The target is a bacterial DUF86 domain-containing protein.

Target sequence: MNKSVKPHLFHILEECEFLVNKSENLSYSEFIKDQTLMRAFVRSLEIIGEAAKNIDSDFRAEHPEIPWKSMAGMRDKLYT

Starting minibinder sequence: MLSKREREYLELIEFLAPLIEALQSLSSREEIAQAYFLLLSAIRSGGPEAVETFKEAPEKGASFEDYKKAFDRFRKRR

A model of the two together, with the target as the first chain:
């Protein structure tokens, strides 16, 4: 496993953990009233996509079940 | 080498990442964030089966309201 892959994968995991934890503690009606949290969700998706773009192609080939291109594409879509 | 913890979160990424592609039909960043929140909530309560319902909605040209309806179905199952 390439050492440079671990930081990016960990970064994705941190953002996913944030999203899961915040959705666990919050109702949908509370979420849509919280502009700051909604922006944080968008940012987490951007970070996930950016980290996916930086993951080594050999590692990505080892995990074809993960849609790396779609993750990177979402970051591009969210980028302004 | 990935630890057991890292592999568990990689499996979570496997569930969440395909939903990112489904959300491409939405153009509003706020709608995307809201739909993603609903999908995470559905996965937490309903497991992997929630993903299949959400994938079907986007394939039919789903609106944000269609994602919300899919979540309401999983919420009632709890």
């Amino acid at each position: 496993m390439n050492k440079s892959v671990k930081p990016h994968l960990f970064h994705i995991l941190e953002e996913c953990e944030f999203l899961v934890n915040k959705s666990e503690n919050l109702s949908y009606s509370e979420f849509i009233k919280d502009q700051t949290l909604m922006r944080a969700f968008v940012r987490s998706l951007e970070i996930i996509g950016e980290a996916a773009k930086n993951i080594d192609s050999d590692f990505r080939a080892e995990h074809p079940e993960i849609p790396w291109k779609s993750m990177a594409g979402m970051r591009d879509k969210l980028y302004t | 080498m990935l630890s057991k913890r890292e592999r568990e979160y990689l499996e979570l990424i496997e569930f969440l990442a395909p939903l990112i592609e489904a959300l491409q039909s939405l153009s509003s960043r706020e709608e995307i964030a809201q739909a993603y929140f609903l999908l995470l909530s559905a996965i937490r309560s309903g497991g992997p089966e929630a993903v299949e319902t959400f994938k079907e909605a986007p394939e039919k040209g789903a609106s944000f309201e269609d994602y919300k309806k899919a979540f309401d179905r999983f919420r009632k199952r709890r």

All structures and binding outcomes here were predicted by computation, not measured.

## Candidate 1: Tyr9His/Leu38Glu

Binder Tyr9, on helix 1, lay against target Leu13 and hydrogen-bonded to Glu17, while binder Leu38, on helix 2, touched target Tyr28. With Tyr9His/Leu38Glu, the binder likely ranked far below the starting design, which remained the parent sequence. No reliable complex emerged. A carboxylate against an aromatic ring may have been costly, but neither swap was tested alone.

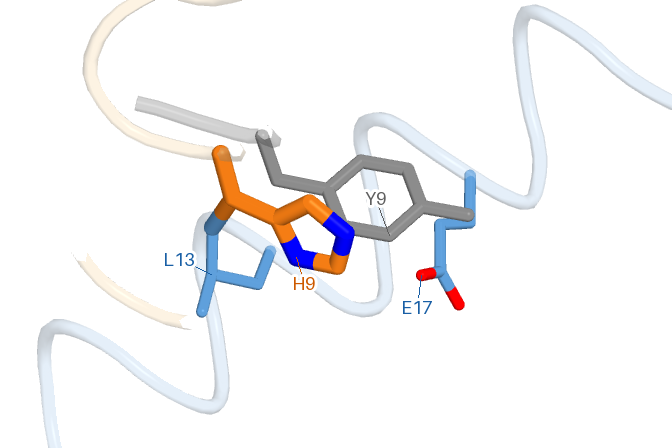
Tyr9His, with the old side chain gray, the new one orange, and target Leu13 and Glu17 blue. In every panel, a dashed line is a polar contact in that particular model; only those that persist from model to model count as bonds in the text.

## Candidate 2: Ile32Glu

Binder Ile32, on helix 2, nestled among target Met74, Lys77 and Leu78. As a result of Ile32Glu, predicted affinity fell sharply. The binder could not be placed with confidence, probably because burying a charge in this greasy patch cost more than the nearby lysine could repay.

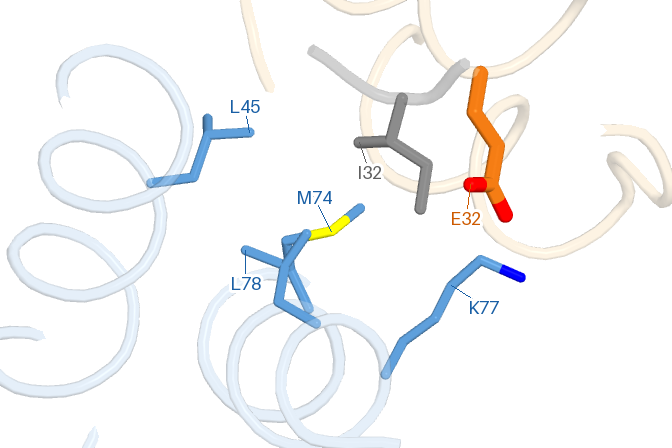
Ile32Glu beside target Leu45, Met74, Lys77 and Leu78.

## Candidate 3: Met1Glu/Leu2Arg/Tyr36Lys

At the binder's N-terminus, Met1 grazed target Lys6 and Leu2 touched target Phe59; on helix 2, Tyr36 covered target Leu19 and Leu45. What followed from Met1Glu/Leu2Arg/Tyr36Lys was impaired binding in the model. The pose was uncertain. Lysine between leucines seemed the likeliest cause, though the terminal swaps may have contributed.

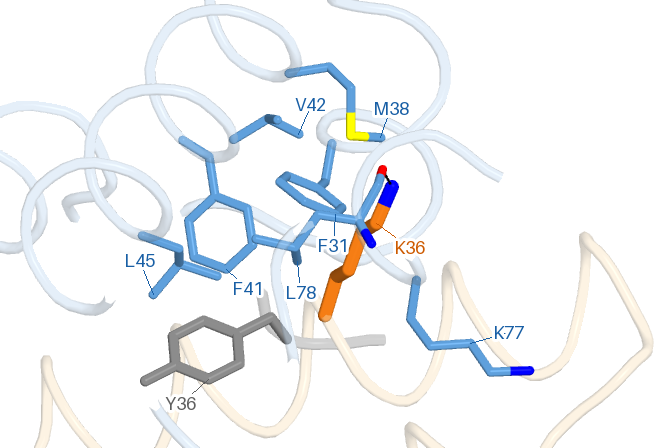
Tyr36Lys with target Phe41, Val42 and Leu45.

## Candidate 4: Glu6Tyr/Ile20Leu/Tyr36His

On binder helix 1, Glu6 touched target Leu13, and Ile20 met target Leu45, Met71 and Met74; binder Tyr36 covered its leucine pair. With Glu6Tyr/Ile20Leu/Tyr36His, the binder likely ranked alongside the parent sequence, which was retained. Tyr6 reached target Leu9, Phe59 and His63, and His36 added target Phe41, but Leu20 kept only target Met71. Gains and losses may have cancelled.

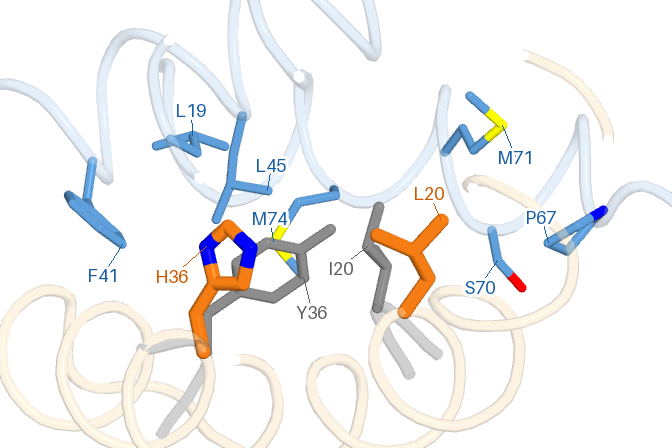
Ile20Leu/Tyr36His with target Leu19, Phe41, Leu45, Met71 and Met74.

## Candidate 5: Gln24Val

Binder Gln24, in the loop after helix 1, made a backbone hydrogen bond to target Lys77. After Gln24Val, predicted affinity held, and the swap was not kept. Valine added contact with target Met74 and Lys77 and preserved the bond, which presumably mattered more than the extra packing.

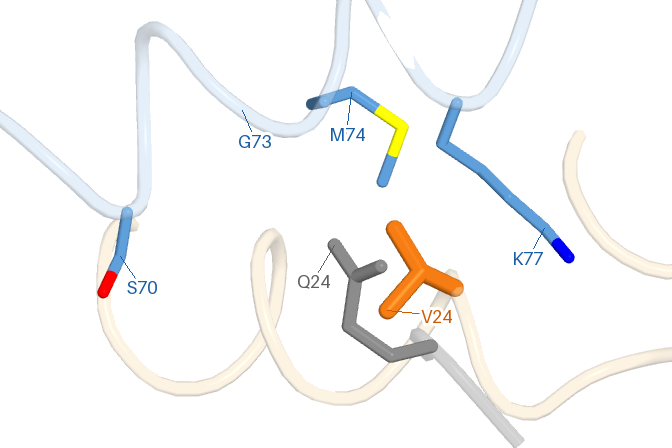
Gln24Val beside target Ser70, Gly73, Met74 and Lys77.

## Candidate 6: Met1Glu/Leu26Asn/Phe64Arg

Binder Met1 brushed target Lys6, the loop backbone at binder Leu26 hydrogen-bonded to target Lys77, and binder Phe64, on helix 4, touched target Tyr28. The modelled consequence of Met1Glu/Leu26Asn/Phe64Arg was severely impaired binding. No dependable pose remained to explain it. Making these hydrophobic residues polar might have unsettled the binder's own fold.

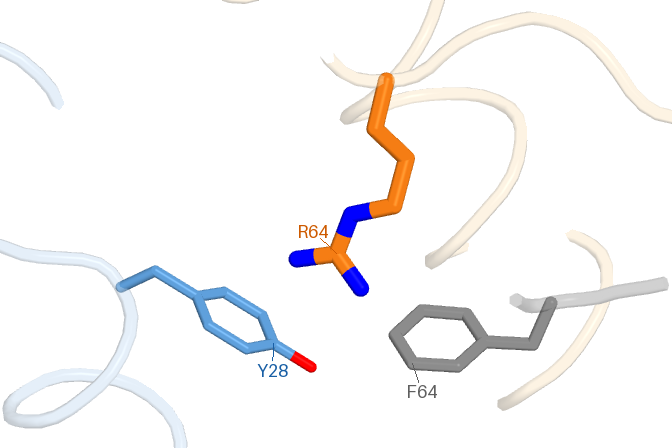
Phe64Arg near target Tyr28, with the variant laid onto the earlier design's pose.

## Candidate 7: Tyr9Lys/Glu14Lys

Binder Tyr9 contacted target Leu13 and Glu17. Further along helix 1, Glu14 lay against target Ile66 and the like-charged Glu65. With Tyr9Lys/Glu14Lys, the binder likely ranked above the parent sequence, and replaced it. Lys9 kept target Leu13 but lost Glu17, while Lys14 formed a salt bridge with target Glu65. Relieving the repulsion plausibly drove the gain, although the swaps were not separated.

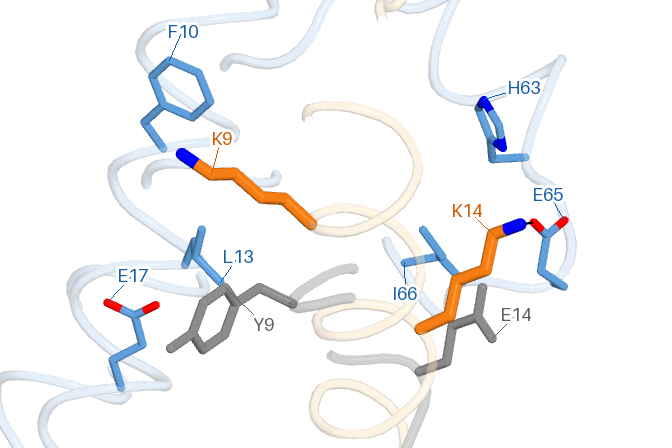
Tyr9Lys/Glu14Lys with target Leu13, Glu17, Glu65 and Ile66.

## Candidate 8: Phe71Tyr

Binder Phe71, on helix 4, had no consistent contact with the target. As a result of Phe71Tyr, predicted affinity increased, and the swap was carried forward. Tyr71 rested against target Tyr28, and binder Tyr36 gained target Phe41. The hydroxyl may have suited a partly exposed edge of the interface.

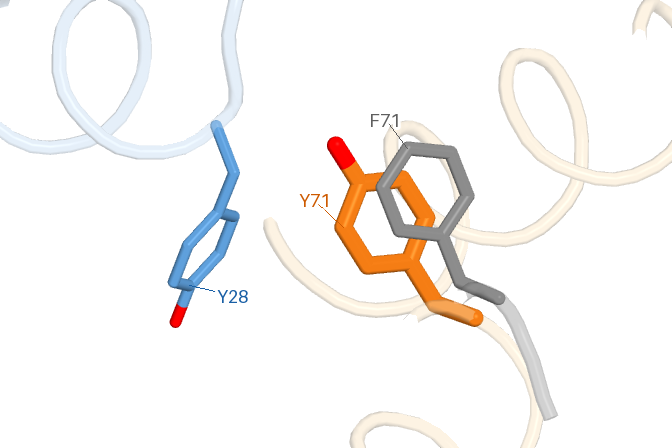
Phe71Tyr beside target Tyr28.

## Candidate 9: Leu16Val

Binder Leu16, midway along helix 1, touched target Cys16 and Val20. Leu16Val had no net effect on modelled binding and was set aside. The shorter valine reached only target Cys16, suggesting that its contact with Val20 was dispensable.

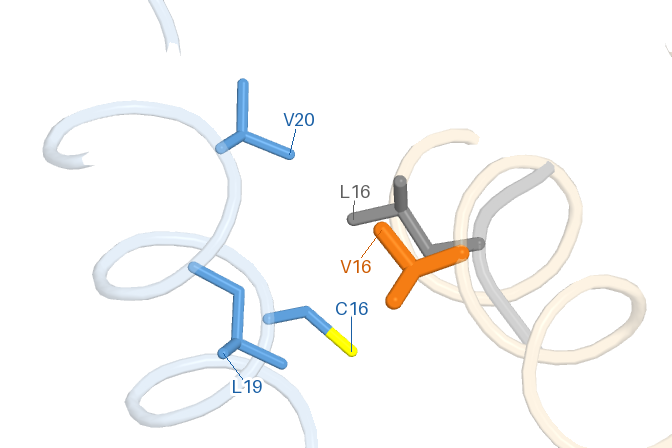
Leu16Val with target Cys16, Leu19 and Val20.

## Candidate 10: Leu12Lys/Ala17Gly

On binder helix 1, Leu12 lay against target Leu13 and Glu17, and Ala17 against target Pro67 and Met71. With Leu12Lys/Ala17Gly, the binder likely ranked below the parent sequence. Lys12 found no lasting partner, and Gly17 only skimmed target Pro67. Both swaps shed packing, and glycine may also have loosened the helix.

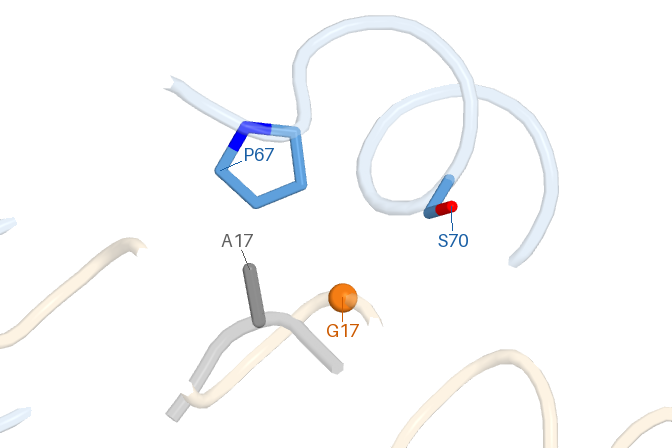
Ala17Gly near target Pro67 and Ser70, with the old binder laid onto the new pose.

## Candidate 11: Tyr36Ile

Binder Tyr36 now spanned target Leu19, Phe41 and Leu45. After Tyr36Ile, computed affinity was about unchanged, and tyrosine stayed. Isoleucine touched only target Phe41, so this hydrophobic site apparently did not require a ring.

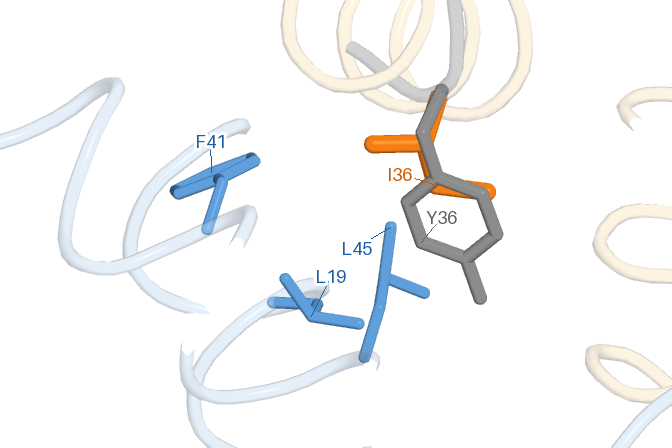
Tyr36Ile with target Leu19, Phe41 and Leu45.

## Candidate 12: Ile20Gln/Gln34Met/Tyr36Lys

Binder Ile20 sat among target Leu45, Ile48, Met71 and Met74. On binder helix 2, Gln34 hydrogen-bonded to target Tyr28 and touched target Ile32 and Met38, while Tyr36 occupied its hydrophobic site. What followed from Ile20Gln/Gln34Met/Tyr36Lys was a large predicted loss of binding. No trustworthy pose was found. Putting polar Gln20 and charged Lys36 against nonpolar surfaces was the probable cause.

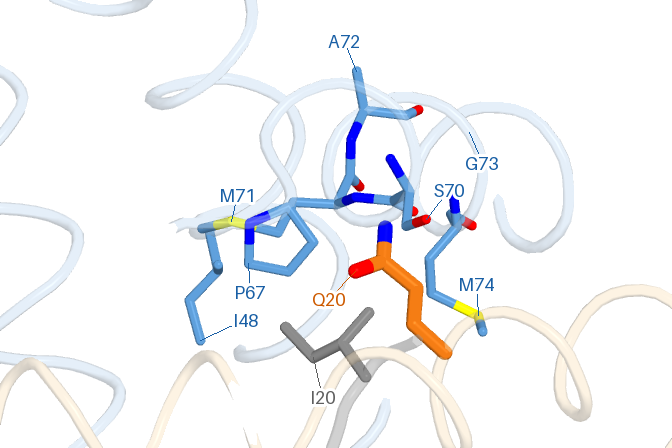
Ile20Gln near target Ile48, Met71 and Met74, with the variant laid onto the earlier design's pose.

## Candidate 13: Leu40Phe

Binder Leu40, on helix 2, fitted against target Leu19, Val20 and Ser23. With Leu40Phe, the binder likely ranked far below the parent sequence. The ring lost target Ser23, and distant contacts changed too: binder Glu6 and Leu10 parted from target Lys6 and His63, respectively. The extra bulk may have shifted the whole binder.

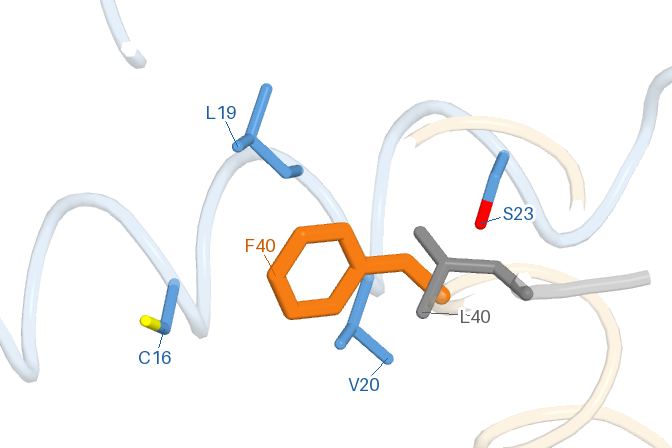
Leu40Phe with target Cys16, Leu19, Val20 and Ser23.

## Candidate 14: Leu23Tyr/Phe37Trp

Binder Leu23, ending helix 1, grazed target Met74 and Lys77. On helix 2, Phe37 was enclosed by target Ser23, Leu26, Ser27, Tyr28, Phe31 and Phe41. As a result of Leu23Tyr/Phe37Trp, predicted affinity dropped steeply. Tyr23 engaged its neighbours more fully, but Trp37 lost target Leu26, and helix 1 again released target Lys6 and His63. Either larger ring could have disturbed the fit.

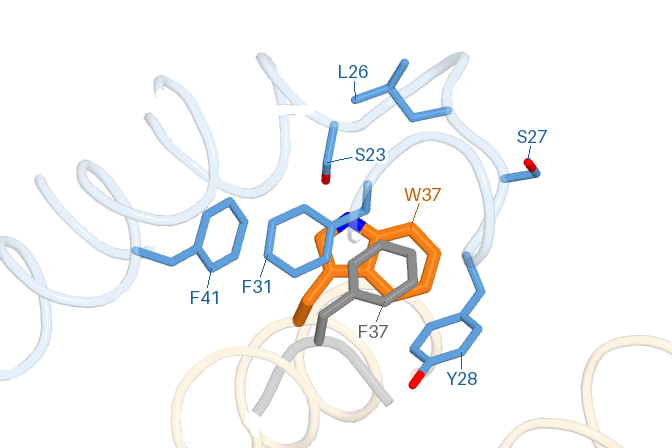
Phe37Trp among target Ser23, Leu26, Ser27, Tyr28, Phe31 and Phe41.

## Candidate 15: Leu40Phe/Arg44Asn

Binder Leu40 met target Leu19, Val20 and Ser23. A turn away, Arg44 touched target Glu24 and hydrogen-bonded to target Ser23 and the Val20 backbone. Leu40Phe/Arg44Asn impaired modelled binding. Asn44 preserved arginine's contacts, while Phe40 again lost target Ser23. The setback was smaller than with Leu40Phe alone, so asparagine may have partly accommodated the ring.

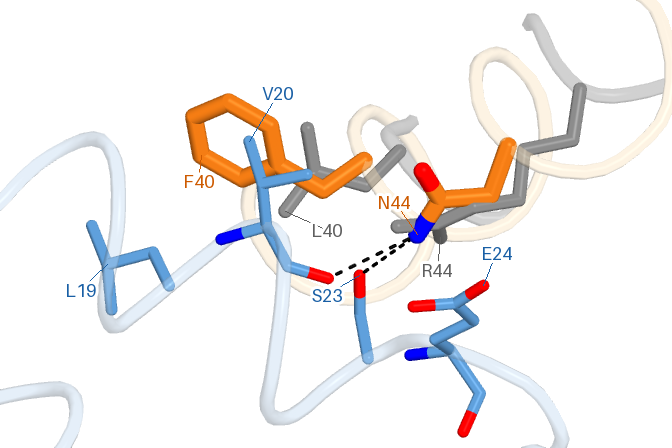
Leu40Phe/Arg44Asn with target Leu19, Val20, Ser23 and Glu24.

## Candidate 16: Glu21Lys/Gln34Met/Tyr36Phe

Binder Glu21, on helix 1, hydrogen-bonded to target Ser70, as Gln34 did to target Tyr28; Tyr36 covered target Leu19, Phe41 and Leu45. With Glu21Lys/Gln34Met/Tyr36Phe, the binder likely outranked the parent sequence, and took its place. Both hydrogen bonds disappeared, but each position kept its packing, and binder Glu30 gained target Met38. The less polar Met34 and Phe36 may have been cheaper to bury, though no swap was isolated.

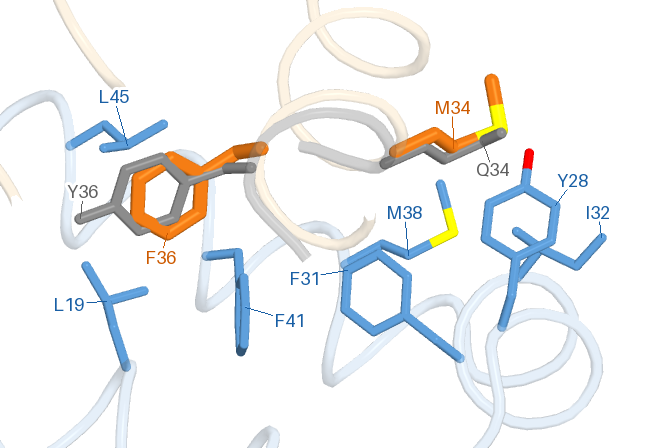
Gln34Met/Tyr36Phe with target Leu19, Tyr28, Ile32, Met38, Phe41 and Leu45.

## Candidate 17: Gln24His/Arg29Leu

Binder Gln24 held target Lys77 through a backbone hydrogen bond. On helix 2, Arg29 touched target Val42, formed a salt bridge with Glu46 and hydrogen-bonded to the Leu78 backbone. After Gln24His/Arg29Leu, expected affinity decreased. His24 bonded instead to the backbone of target Ser70, and Leu29 merely touched target Leu78. Losing the original polar anchors probably outweighed the new bond.

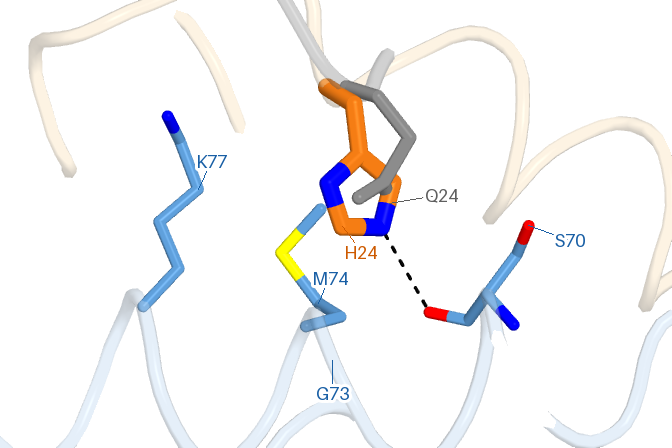
Gln24His beside target Ser70, Gly73, Met74 and Lys77.

## Candidate 18: Glu6Phe/Pro18Tyr

On binder helix 1, Glu6 formed a salt bridge with target Lys6, and Pro18 scarcely reached target Pro67. What followed from Glu6Phe/Pro18Tyr was enhanced binding in the model, and both swaps were kept. Phe6 settled against target Leu9 and Phe59, while Tyr18 lay on target Pro67 and hydrogen-bonded to the Glu65 backbone. New packing, perhaps helped by removing a helical proline, apparently outweighed the salt bridges lost at binder positions 6 and 14.

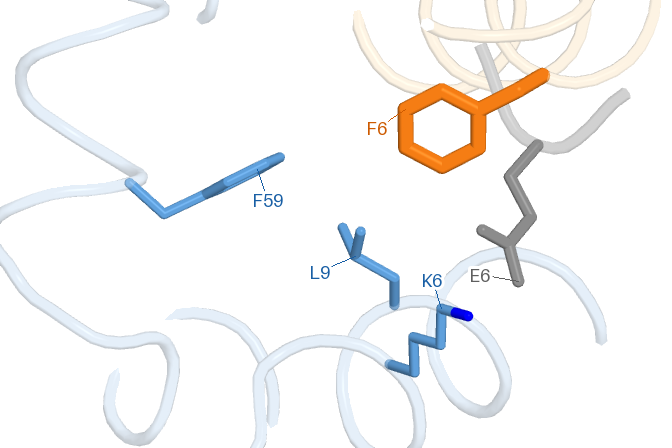
Glu6Phe with target Lys6, Leu9 and Phe59.

## What this target wants

Candidate 18 was the best design, predicted to bind far better than the start. It carried Glu6Phe/Tyr9Lys/Glu14Lys/Pro18Tyr/Glu21Lys/Gln34Met/Tyr36Phe/Phe71Tyr.

Final sequence: MLSKRFREKLELIKFLAYLIKALQSLSSREEIAMAFFLLLSAIRSGGPEAVETFKEAPEKGASFEDYKKAYDRFRKRR

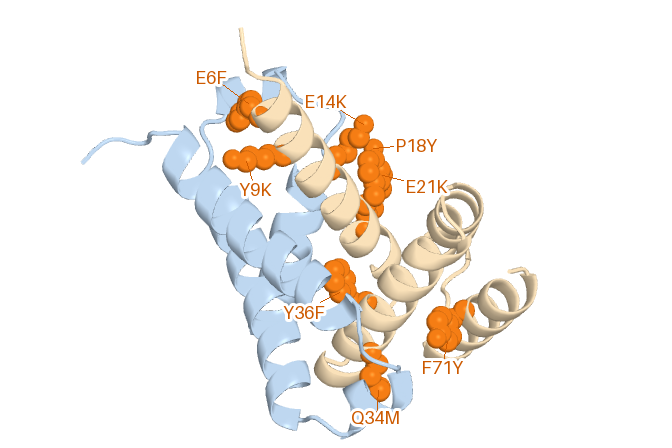
The final complex, with the target pale blue, the binder pale orange and side chains that differ from the start as orange spheres.

The predictions favored a closely fitted hydrophobic core on binder helices 1 and 2: Ile13, Ala17 and Ile20 around target Met71, Ile32 against target Met74 and Leu78, and Met34, Phe36 and Phe37 across the target's Leu19, Tyr28 and Phe41 surface. Binder position 36 tolerated several uncharged side chains, and positions 16 and 24 accepted valine.

Around that core, they favored aromatics at binder positions 6 and 18, lysine over glutamate facing target Glu65, and keeping the polar links from binder Arg29 and the preceding loop. Tyr71 was the only gain isolated by a single swap, although its contact with target Tyr28 was absent from the final model.

The predictions most clearly disfavored glutamate at binder position 32 and phenylalanine at 40. Combined swaps also cast suspicion on charge at 36 or 38, polarity at 20, lysine at 12, glycine at 17 and larger rings at 23 or 37.